# Substitutions in a minibinder against a Shinella DUF982 domain-containing protein

Target sequence: MHSNSFQPEELTAVKAVYDDIVAQDWFDQTEEARLSFARYLIDTYSISAITSERFRKIVECSARTHYSRKR

Starting binder, a 91-residue minibinder: MSLEEILEELEDIAEFFIKKFIAQPGDEQLQKNAIMFLFDYLKELLKENKDITEEEVKEILNRVKPYFSEKEFKELEKRVLKVVKKYKKLQ

The predicted pose of the binder on its target:
């Protein structure tokens, strides 16, 4: 279902969110965390039904909870 | 009942389903990601202190329905709506 092909603008939007959040000081810079977060964004993008501002806010909250450095 | 207690109940529901999916064969990462997103979405809505309705919550739940079996989805819906009813009493 969500494995349908992404349109170019959808991939661009997901990549913009990824780049912005991974650049944060608190983000876990391990390869595992980055790959898992990329997978998370791809898996969940369609659930939000493209309300991009809300999507970014939600996934930033998730990233702080699940992908933050342990310091 | 405080808002913090309601948010903790949502987290407990999320942990229950995440642990359940980790123990199952299949696409557990996709199911885990859907649960993580759903519950963080719900928590953000409740923190915004908006006039959230059961209809709005059901709409959000329906978006994740494909990630669950019918039995699992009914359990999820039951637990989440129970917490939403508690939240609305705080309103």
């Amino acid at each position: 279902m969500h494995s349908n092909s992404f349109q170019p603008e959808e991939l661009t939007a997901v990549k913009a969110v990824y780049d912005d959040i991974v650049a944060q000081d608190w983000f876990d810079q391990t390869e595992e965390a980055r790959l898992s977060f990329a997978r998370y964004l791809i898996d969940t993008y369609s659930i939000s039904a493209i309300t991009s501002e809300r999507f970014r806010k939600i996934v930033e909250c998730s990233a702080r909870t699940h992908y933050s450095r342990k310091r | 009942m405080s808002l913090e207690e309601i948010l903790e109940e949502l987290e407990d529901i999320a942990e229950f389903f995440i642990k359940k999916f980790i123990a199952q064969p299949g696409d557990e990462q996709l199911q885990k990601n859907a649960i993580m997103f759903l519950f963080d979405y719900l928590k953000e809505l409740l923190k915004e202190n908006k006039d959230i309705t059961e209809e709005e919550v059901k709409e959000i739940l329906n978006r994740v329905k494909p990630y669950f079996s019918e039995k699992e989805f009914k359990e999820l819906e039951k637990r989440v709506l129970k917490v939403v009813k508690k939240y609305k009493k705080l309103q």

The site was a largely helical surface of the target, with Y40, F55, I58, V59 and loop residue I47 forming a hydrophobic patch bordered by R39, D43, R54 and K57. The binder lay across it mainly through helix 2, with its F37 in the patch. All structures and binding effects here were computed rather than measured, and may be mistaken. Each trial was compared with the template, the best design up to that point.

## Trial 1: N33→M/R63→Q

For the binder in complex with the target, N33→M/R63→Q was predicted to reduce affinity. Binder N33 had rested against target Y40 and hydrogen-bonded to target D43, while binder R63 had touched target I47. The variant could not be placed reliably. Methionine cannot replace asparagine's hydrogen bond, but either substitution could have been responsible.

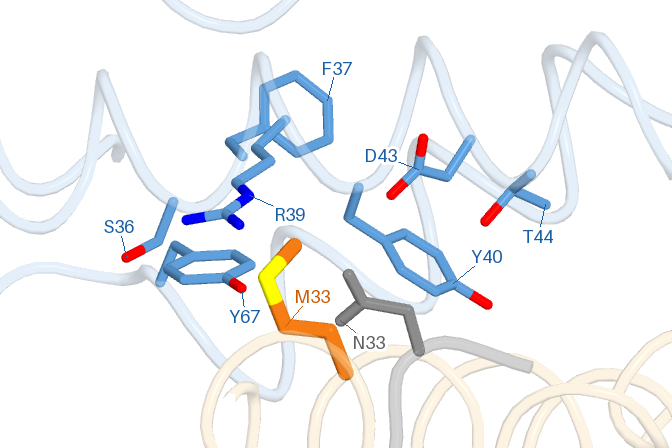
N33→M near target Y40 and D43, with the old side chain gray, the new one orange and target residues blue. The close-ups each come from a single predicted structure, whose polar contacts are dashed; the discussion ignores those that don't recur across predictions.

## Trial 2: N33→F/L45→Q

With N33→F/L45→Q, predicted binding worsened. Phenylalanine replaced the amide that bonded to target D43 with a bulky ring, and glutamine replaced a leucine that only grazed target R54. Again the binding geometry was uncertain, and position 33 was the common factor.

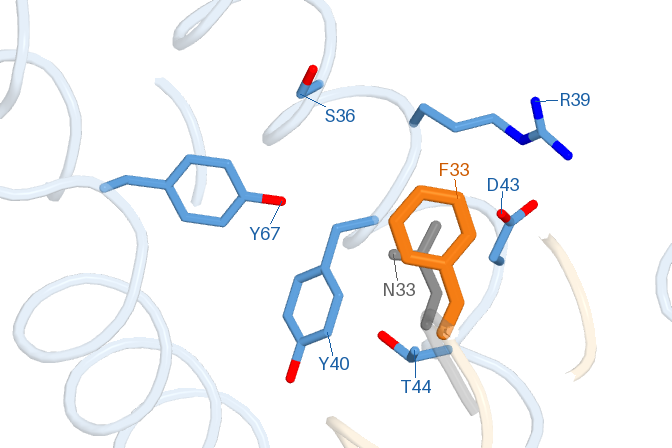
N33→F near target Y40 and D43, with the variant laid onto the earlier design's pose.

## Trial 3: A34→H

The predicted effect of A34→H on binding was strongly positive. Alanine had scarcely reached target I47, whereas histidine lay against it and hydrogen-bonded to the backbone of target D43. A ring that is both flat and polar plausibly suited this edge of the hydrophobic patch. Binder D40 and E44 also gained contacts with target C61 and I58, respectively, while binder R63 and Y67 stopped packing against I47. The variant became the template.

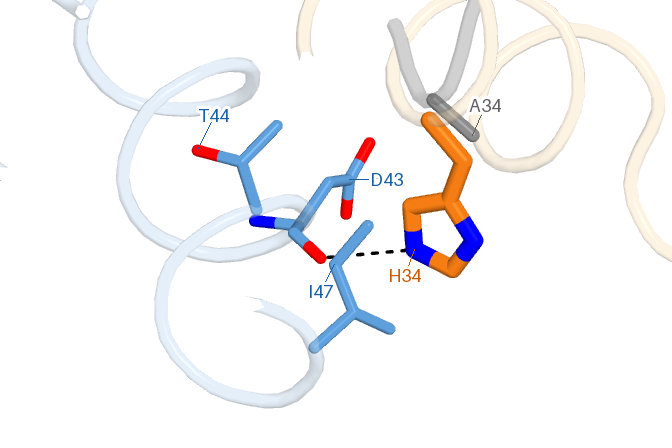
A34→H beside target D43, T44 and I47.

## Trial 4: L30→I

Against the template, L30→I was a tie in predicted binding. Both isomers lay against target D43, suggesting that the branching pattern mattered little here. Leucine was retained.

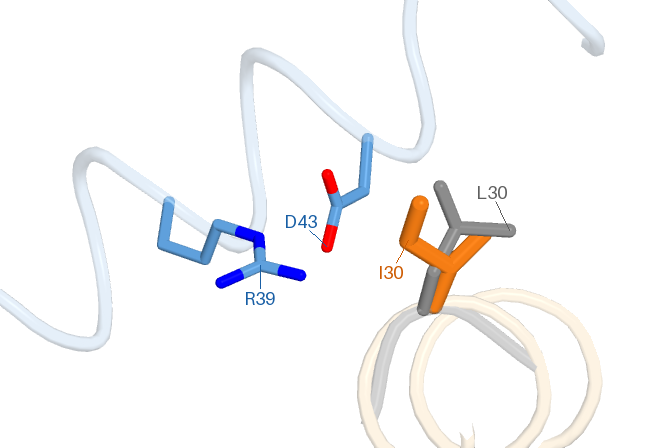
L30→I beside target R39 and D43.

## Trial 5: E44→V/I60→F

For E44→V/I60→F, binding was predicted to improve. Valine kept glutamate's contacts with target I58 and C61 and also touched target K57, perhaps fitting this largely nonpolar surface better than a carboxylate. Binder position 60, in helix 3, made no lasting target contact in either form, though an indirect contribution remained possible. Binder E11 and K43 gained contacts with target T65, and binder R63 lost a hydrogen bond to the backbone of target S48. Both substitutions were carried forward.

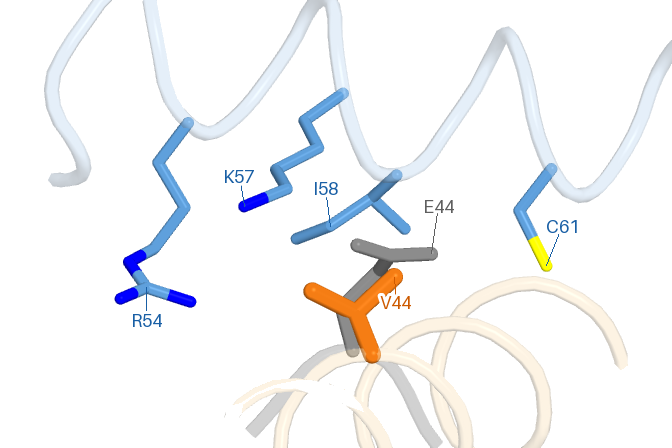
E44→V beside target K57, I58 and C61.

## Trial 6: L30→M/K43→M

L30→M/K43→M was an affinity-reducing change in the model. Binder M30 still lay against target D43. Binder K43, however, had touched target C61 and hydrogen-bonded to target T65, whereas methionine only brushed C61. Binder E11 also lost contact with T65. Release of T65 was a plausible cause, although the substitutions were not separated.

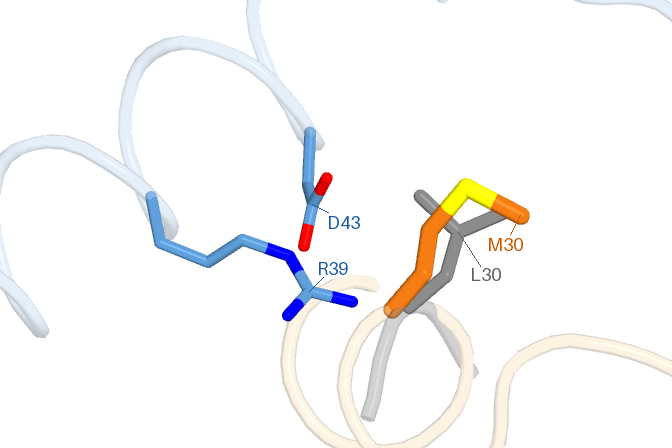
L30→M beside target R39 and D43.

## Trial 7: N33→I

With N33→I, predicted binding worsened sharply, and no dependable bound arrangement emerged. This trial isolated position 33. Like methionine and phenylalanine, isoleucine would put a nonpolar group beside the carboxylate of target D43, so all three results pointed to a need for asparagine's compact hydrogen-bond donor.

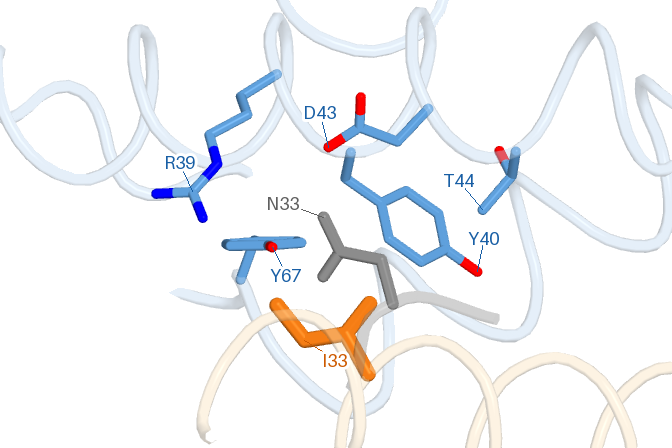
N33→I near target Y40, D43 and T44.

## Trial 8: I22→R/V64→I

The computed effect of I22→R/V64→I on binding was positive. Neither binder position, 22 in a loop or 64 in helix 3, touched the target consistently before or after, so the contacts did not explain the gain. Both substitutions entered the template.

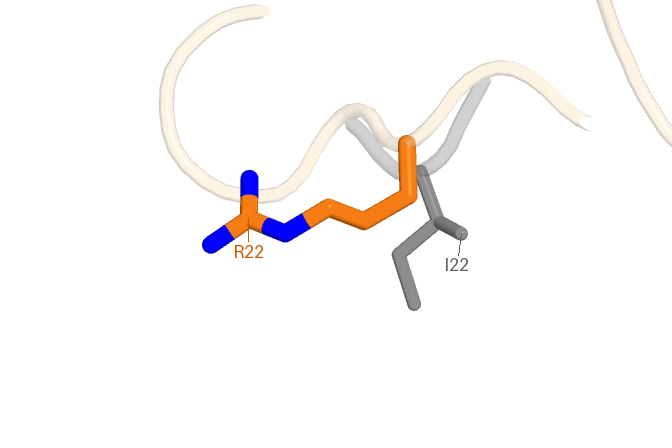
I22→R, with no target residue close enough to be drawn.

## Trial 9: E11→K/H34→Q

Between E11→K/H34→Q and the template, the predicted advantage lay heavily with the template. Lysine lost the contact that E11, in binder helix 1, had made with target T65. Glutamine still touched target I47 but lacked histidine's hydrogen bond to the backbone of target D43, and a new contact between binder N33 and D43 did not compensate. Given the gain from A34→H, the missing bond probably contributed.

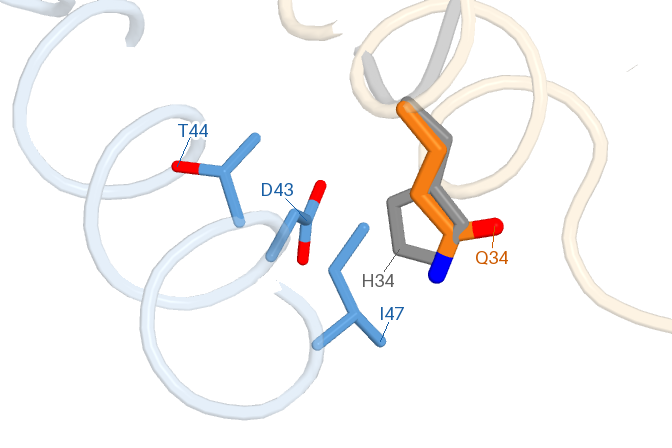
H34→Q beside target D43, T44 and I47.

## Trial 10: E28→Y/L30→I

For E28→Y/L30→I, predicted binding was greatly weakened. Binder position 28 stayed clear of the target and I30 remained against target D43, but binder F37 lost contact with target I47. Because L30→I had been neutral on an earlier template, suspicion fell on E28→Y, although its own contacts offered no mechanism.

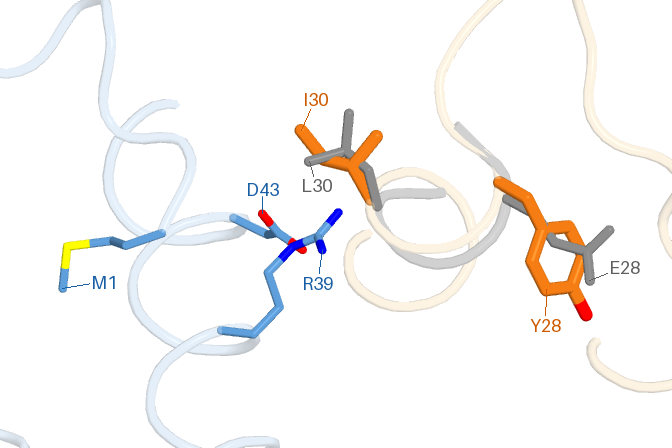
E28→Y/L30→I near target M1, R39 and D43.

## Trial 11: I13→L/F39→V

I13→L/F39→V was predicted to reduce affinity substantially. Neither binder position engaged the target, yet binder F37 lost its contact with target I47 and its backbone hydrogen bond to target Y40, while binder R63 gained a contact with target A49. Altered packing within the binder may have shifted helix 2.

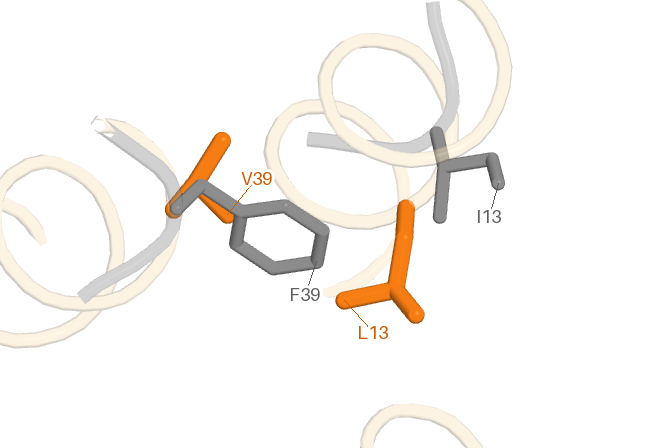
I13→L/F39→V, with no target residue close enough to be drawn.

## Trial 12: F37→W/R63→V

With F37→W/R63→V, modelled binding became much worse. Binder F37 had contacted target Y40, T44, I47, S48, F55, I58 and V59. Tryptophan lost F55, V59 and the backbone hydrogen bond to Y40, suggesting that the larger ring could not seat as deeply. Valine also gave up binder R63's hydrogen bond to the backbone of target I47, and binder Y41 lost contact with target I50. Either substitution may have contributed.

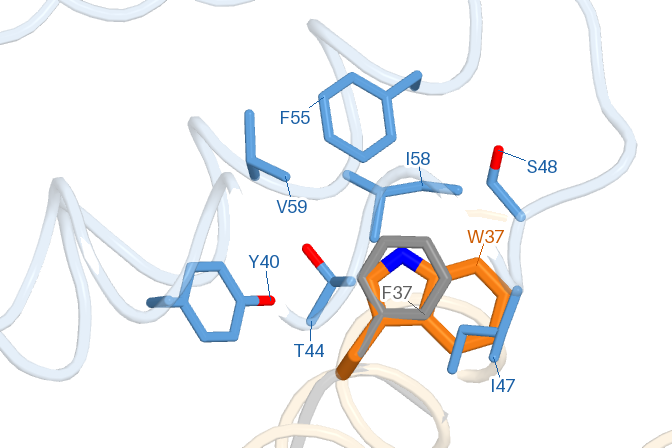
F37→W among target Y40, T44, I47, F55, I58 and V59.

## Trial 13: Q24→R/K82→E

The predicted effect of Q24→R/K82→E was neutral, and the template stood. These binder positions, in a loop and in helix 4, had no persistent target partners before or after. Binder F37 lost contact with target I47 here too, so that loss alone was unlikely to explain the earlier large declines.

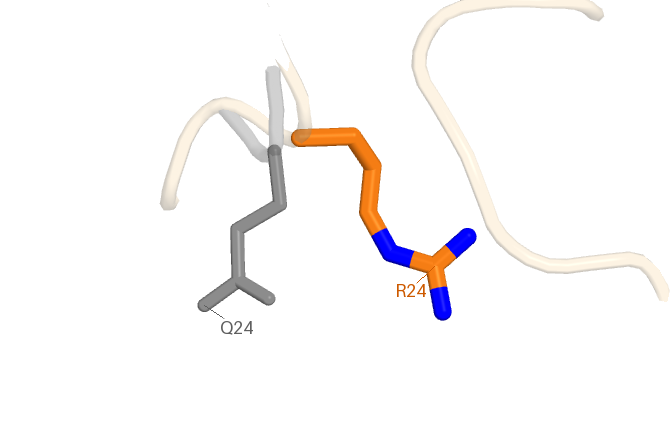
Q24→R, with no target residue close enough to be drawn.

## Trial 14: A14→K/K50→E

A14→K/K50→E and the template were about level in predicted binding. Binder K14 reached target H66 with a new hydrogen bond, and E50, in a binder loop, turned a like-charge encounter with target R54 into a salt bridge. Such peripheral polar pairs may gain little over interacting with water. Neither substitution was kept.

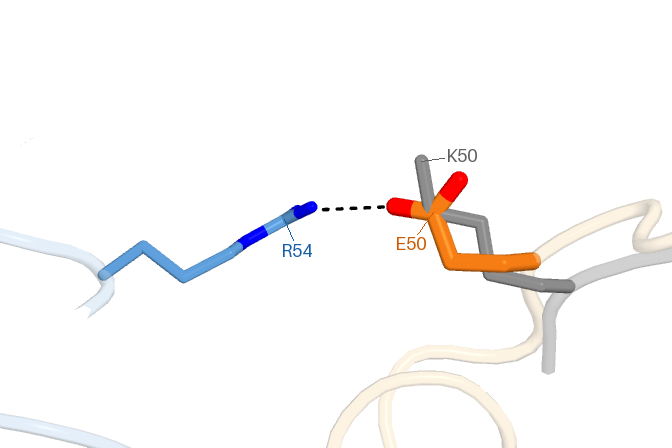
K50→E beside target R54.

## Trial 15: L30→E/L45→I

For L30→E/L45→I, binding was predicted to weaken. Glutamate still touched target D43 but brought a negative charge close to it, a likely source of repulsion. Binder position 45 only grazed target R54 in either form. Binder F37 also lost its contact with target I47 and its backbone hydrogen bond to target Y40.

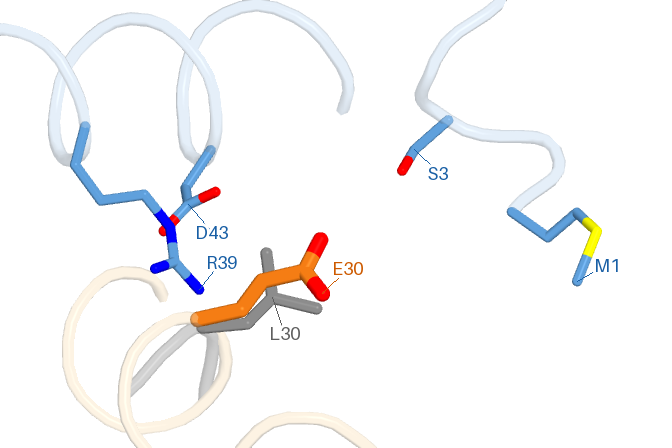
L30→E near target R39 and D43.

## Trial 16: E11→D/L30→M

E11→D/L30→M was computed to be an affinity-reducing change. The shorter aspartate hardly reached target T65, while methionine preserved the contact with target D43. Both trials containing L30→M had also loosened the hold on T65, so the two explanations could not be distinguished.

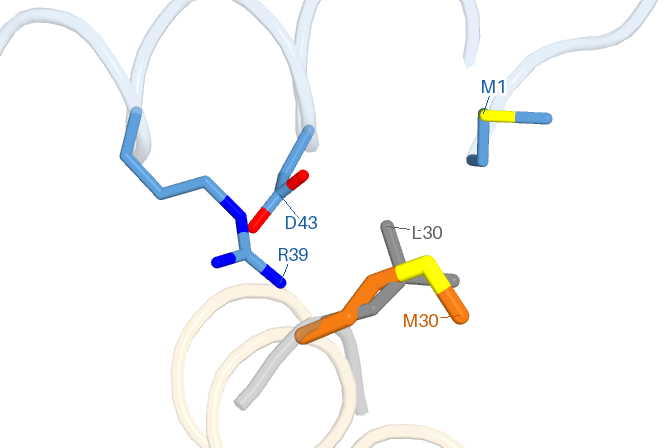
L30→M near target M1, R39 and D43.

## Trial 17: M36→W/Y41→G

With M36→W/Y41→G, predicted binding declined. Tryptophan kept methionine's contact with target H66 but lost target Y40. Glycine removed the ring that had covered target I50 and I58, leaving only a faint contact with I58, and may also have destabilized helix 2. Binder K50 no longer sat close to target R54, but any relief of repulsion was apparently outweighed.

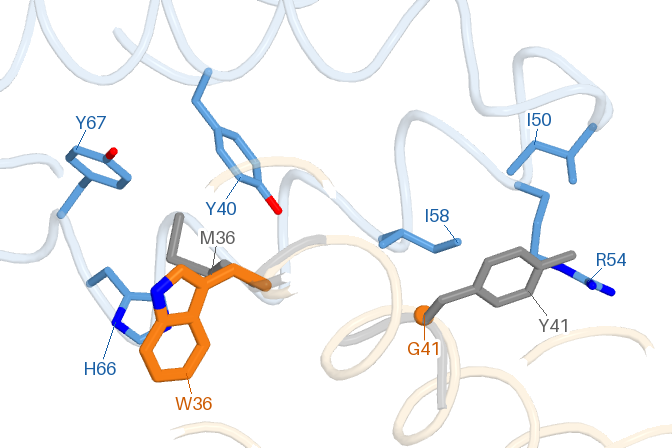
M36→W/Y41→G near target Y40, I50, I58 and H66.

## Trial 18: H34→Y/F37→I

The predicted effect of H34→Y/F37→I was strongly negative, and the variant's position on the target was unresolved. The pair replaced both the histidine bonded to the backbone of target D43 and the phenylalanine filling the hydrophobic patch. Tyrosine may have been too long or isoleucine too short, but neither was tested alone.

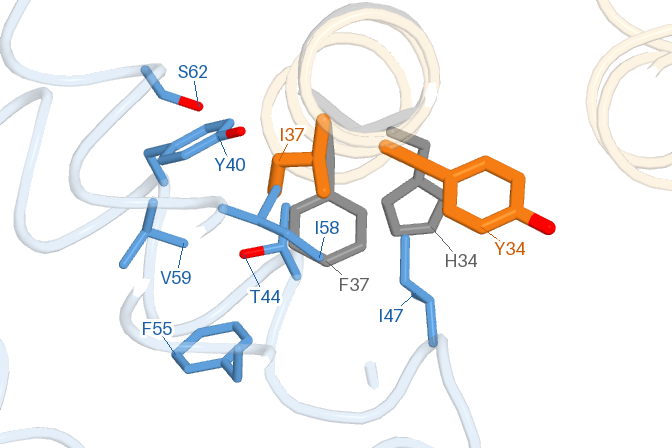
H34→Y/F37→I near target Y40, I47, F55 and I58, with the variant laid onto the earlier design's pose.

## Final design

The best design, from trial 8, carried I22→R/A34→H/E44→V/I60→F/V64→I. It was predicted to bind far better than the starting binder, with a confidently modelled interface.

Final sequence: MSLEEILEELEDIAEFFIKKFRAQPGDEQLQKNHIMFLFDYLKVLLKENKDITEEEVKEFLNRIKPYFSEKEFKELEKRVLKVVKKYKKLQ

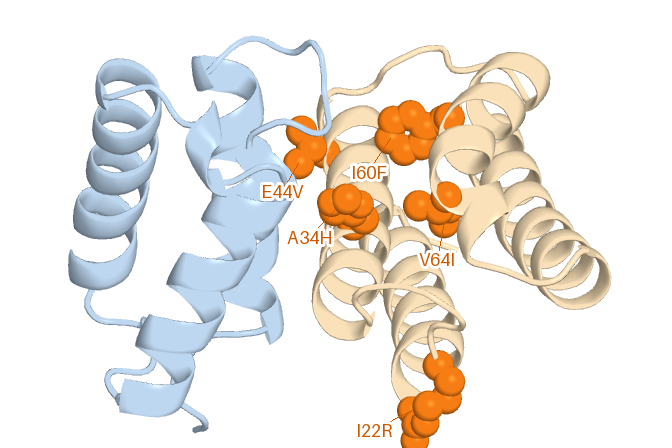
The whole final complex, with the target pale blue, the binder pale orange and side chains that differ from the start as orange spheres.

## What the target wants from a binder

The predictions favored a helix with a hydrophobic center and precisely placed polar groups at its edge. The clearest evidence, from single substitutions, supported asparagine at binder position 33 to hydrogen-bond to target D43, and histidine at 34 to bond to that residue's backbone while covering target I47. Paired substitutions supported phenylalanine at 37 for the patch around target Y40, F55, I58 and V59. They also favored flanking it with binder M36 against target Y40 and H66, Y41 against target I50 and I58, and a small nonpolar V44 against target I58 and C61.

Binder E11 and K43, which had reached target T65, appeared worth keeping, and position 30 accepted leucine or isoleucine. Salt bridges from binder D27 to target R39 and from binder E48 to target R54 and K57, and the hydrogen bond from binder D40 to target S62, were present in the final model but never tested.

The predictions argued against nonpolar residues at binder position 33 and, less conclusively, against resizing F37, removing the Y41 ring or placing an acid at 30 beside target D43. Extra peripheral polar contacts brought no predicted gain, while substitutions away from the interface could shift predicted binding in either direction.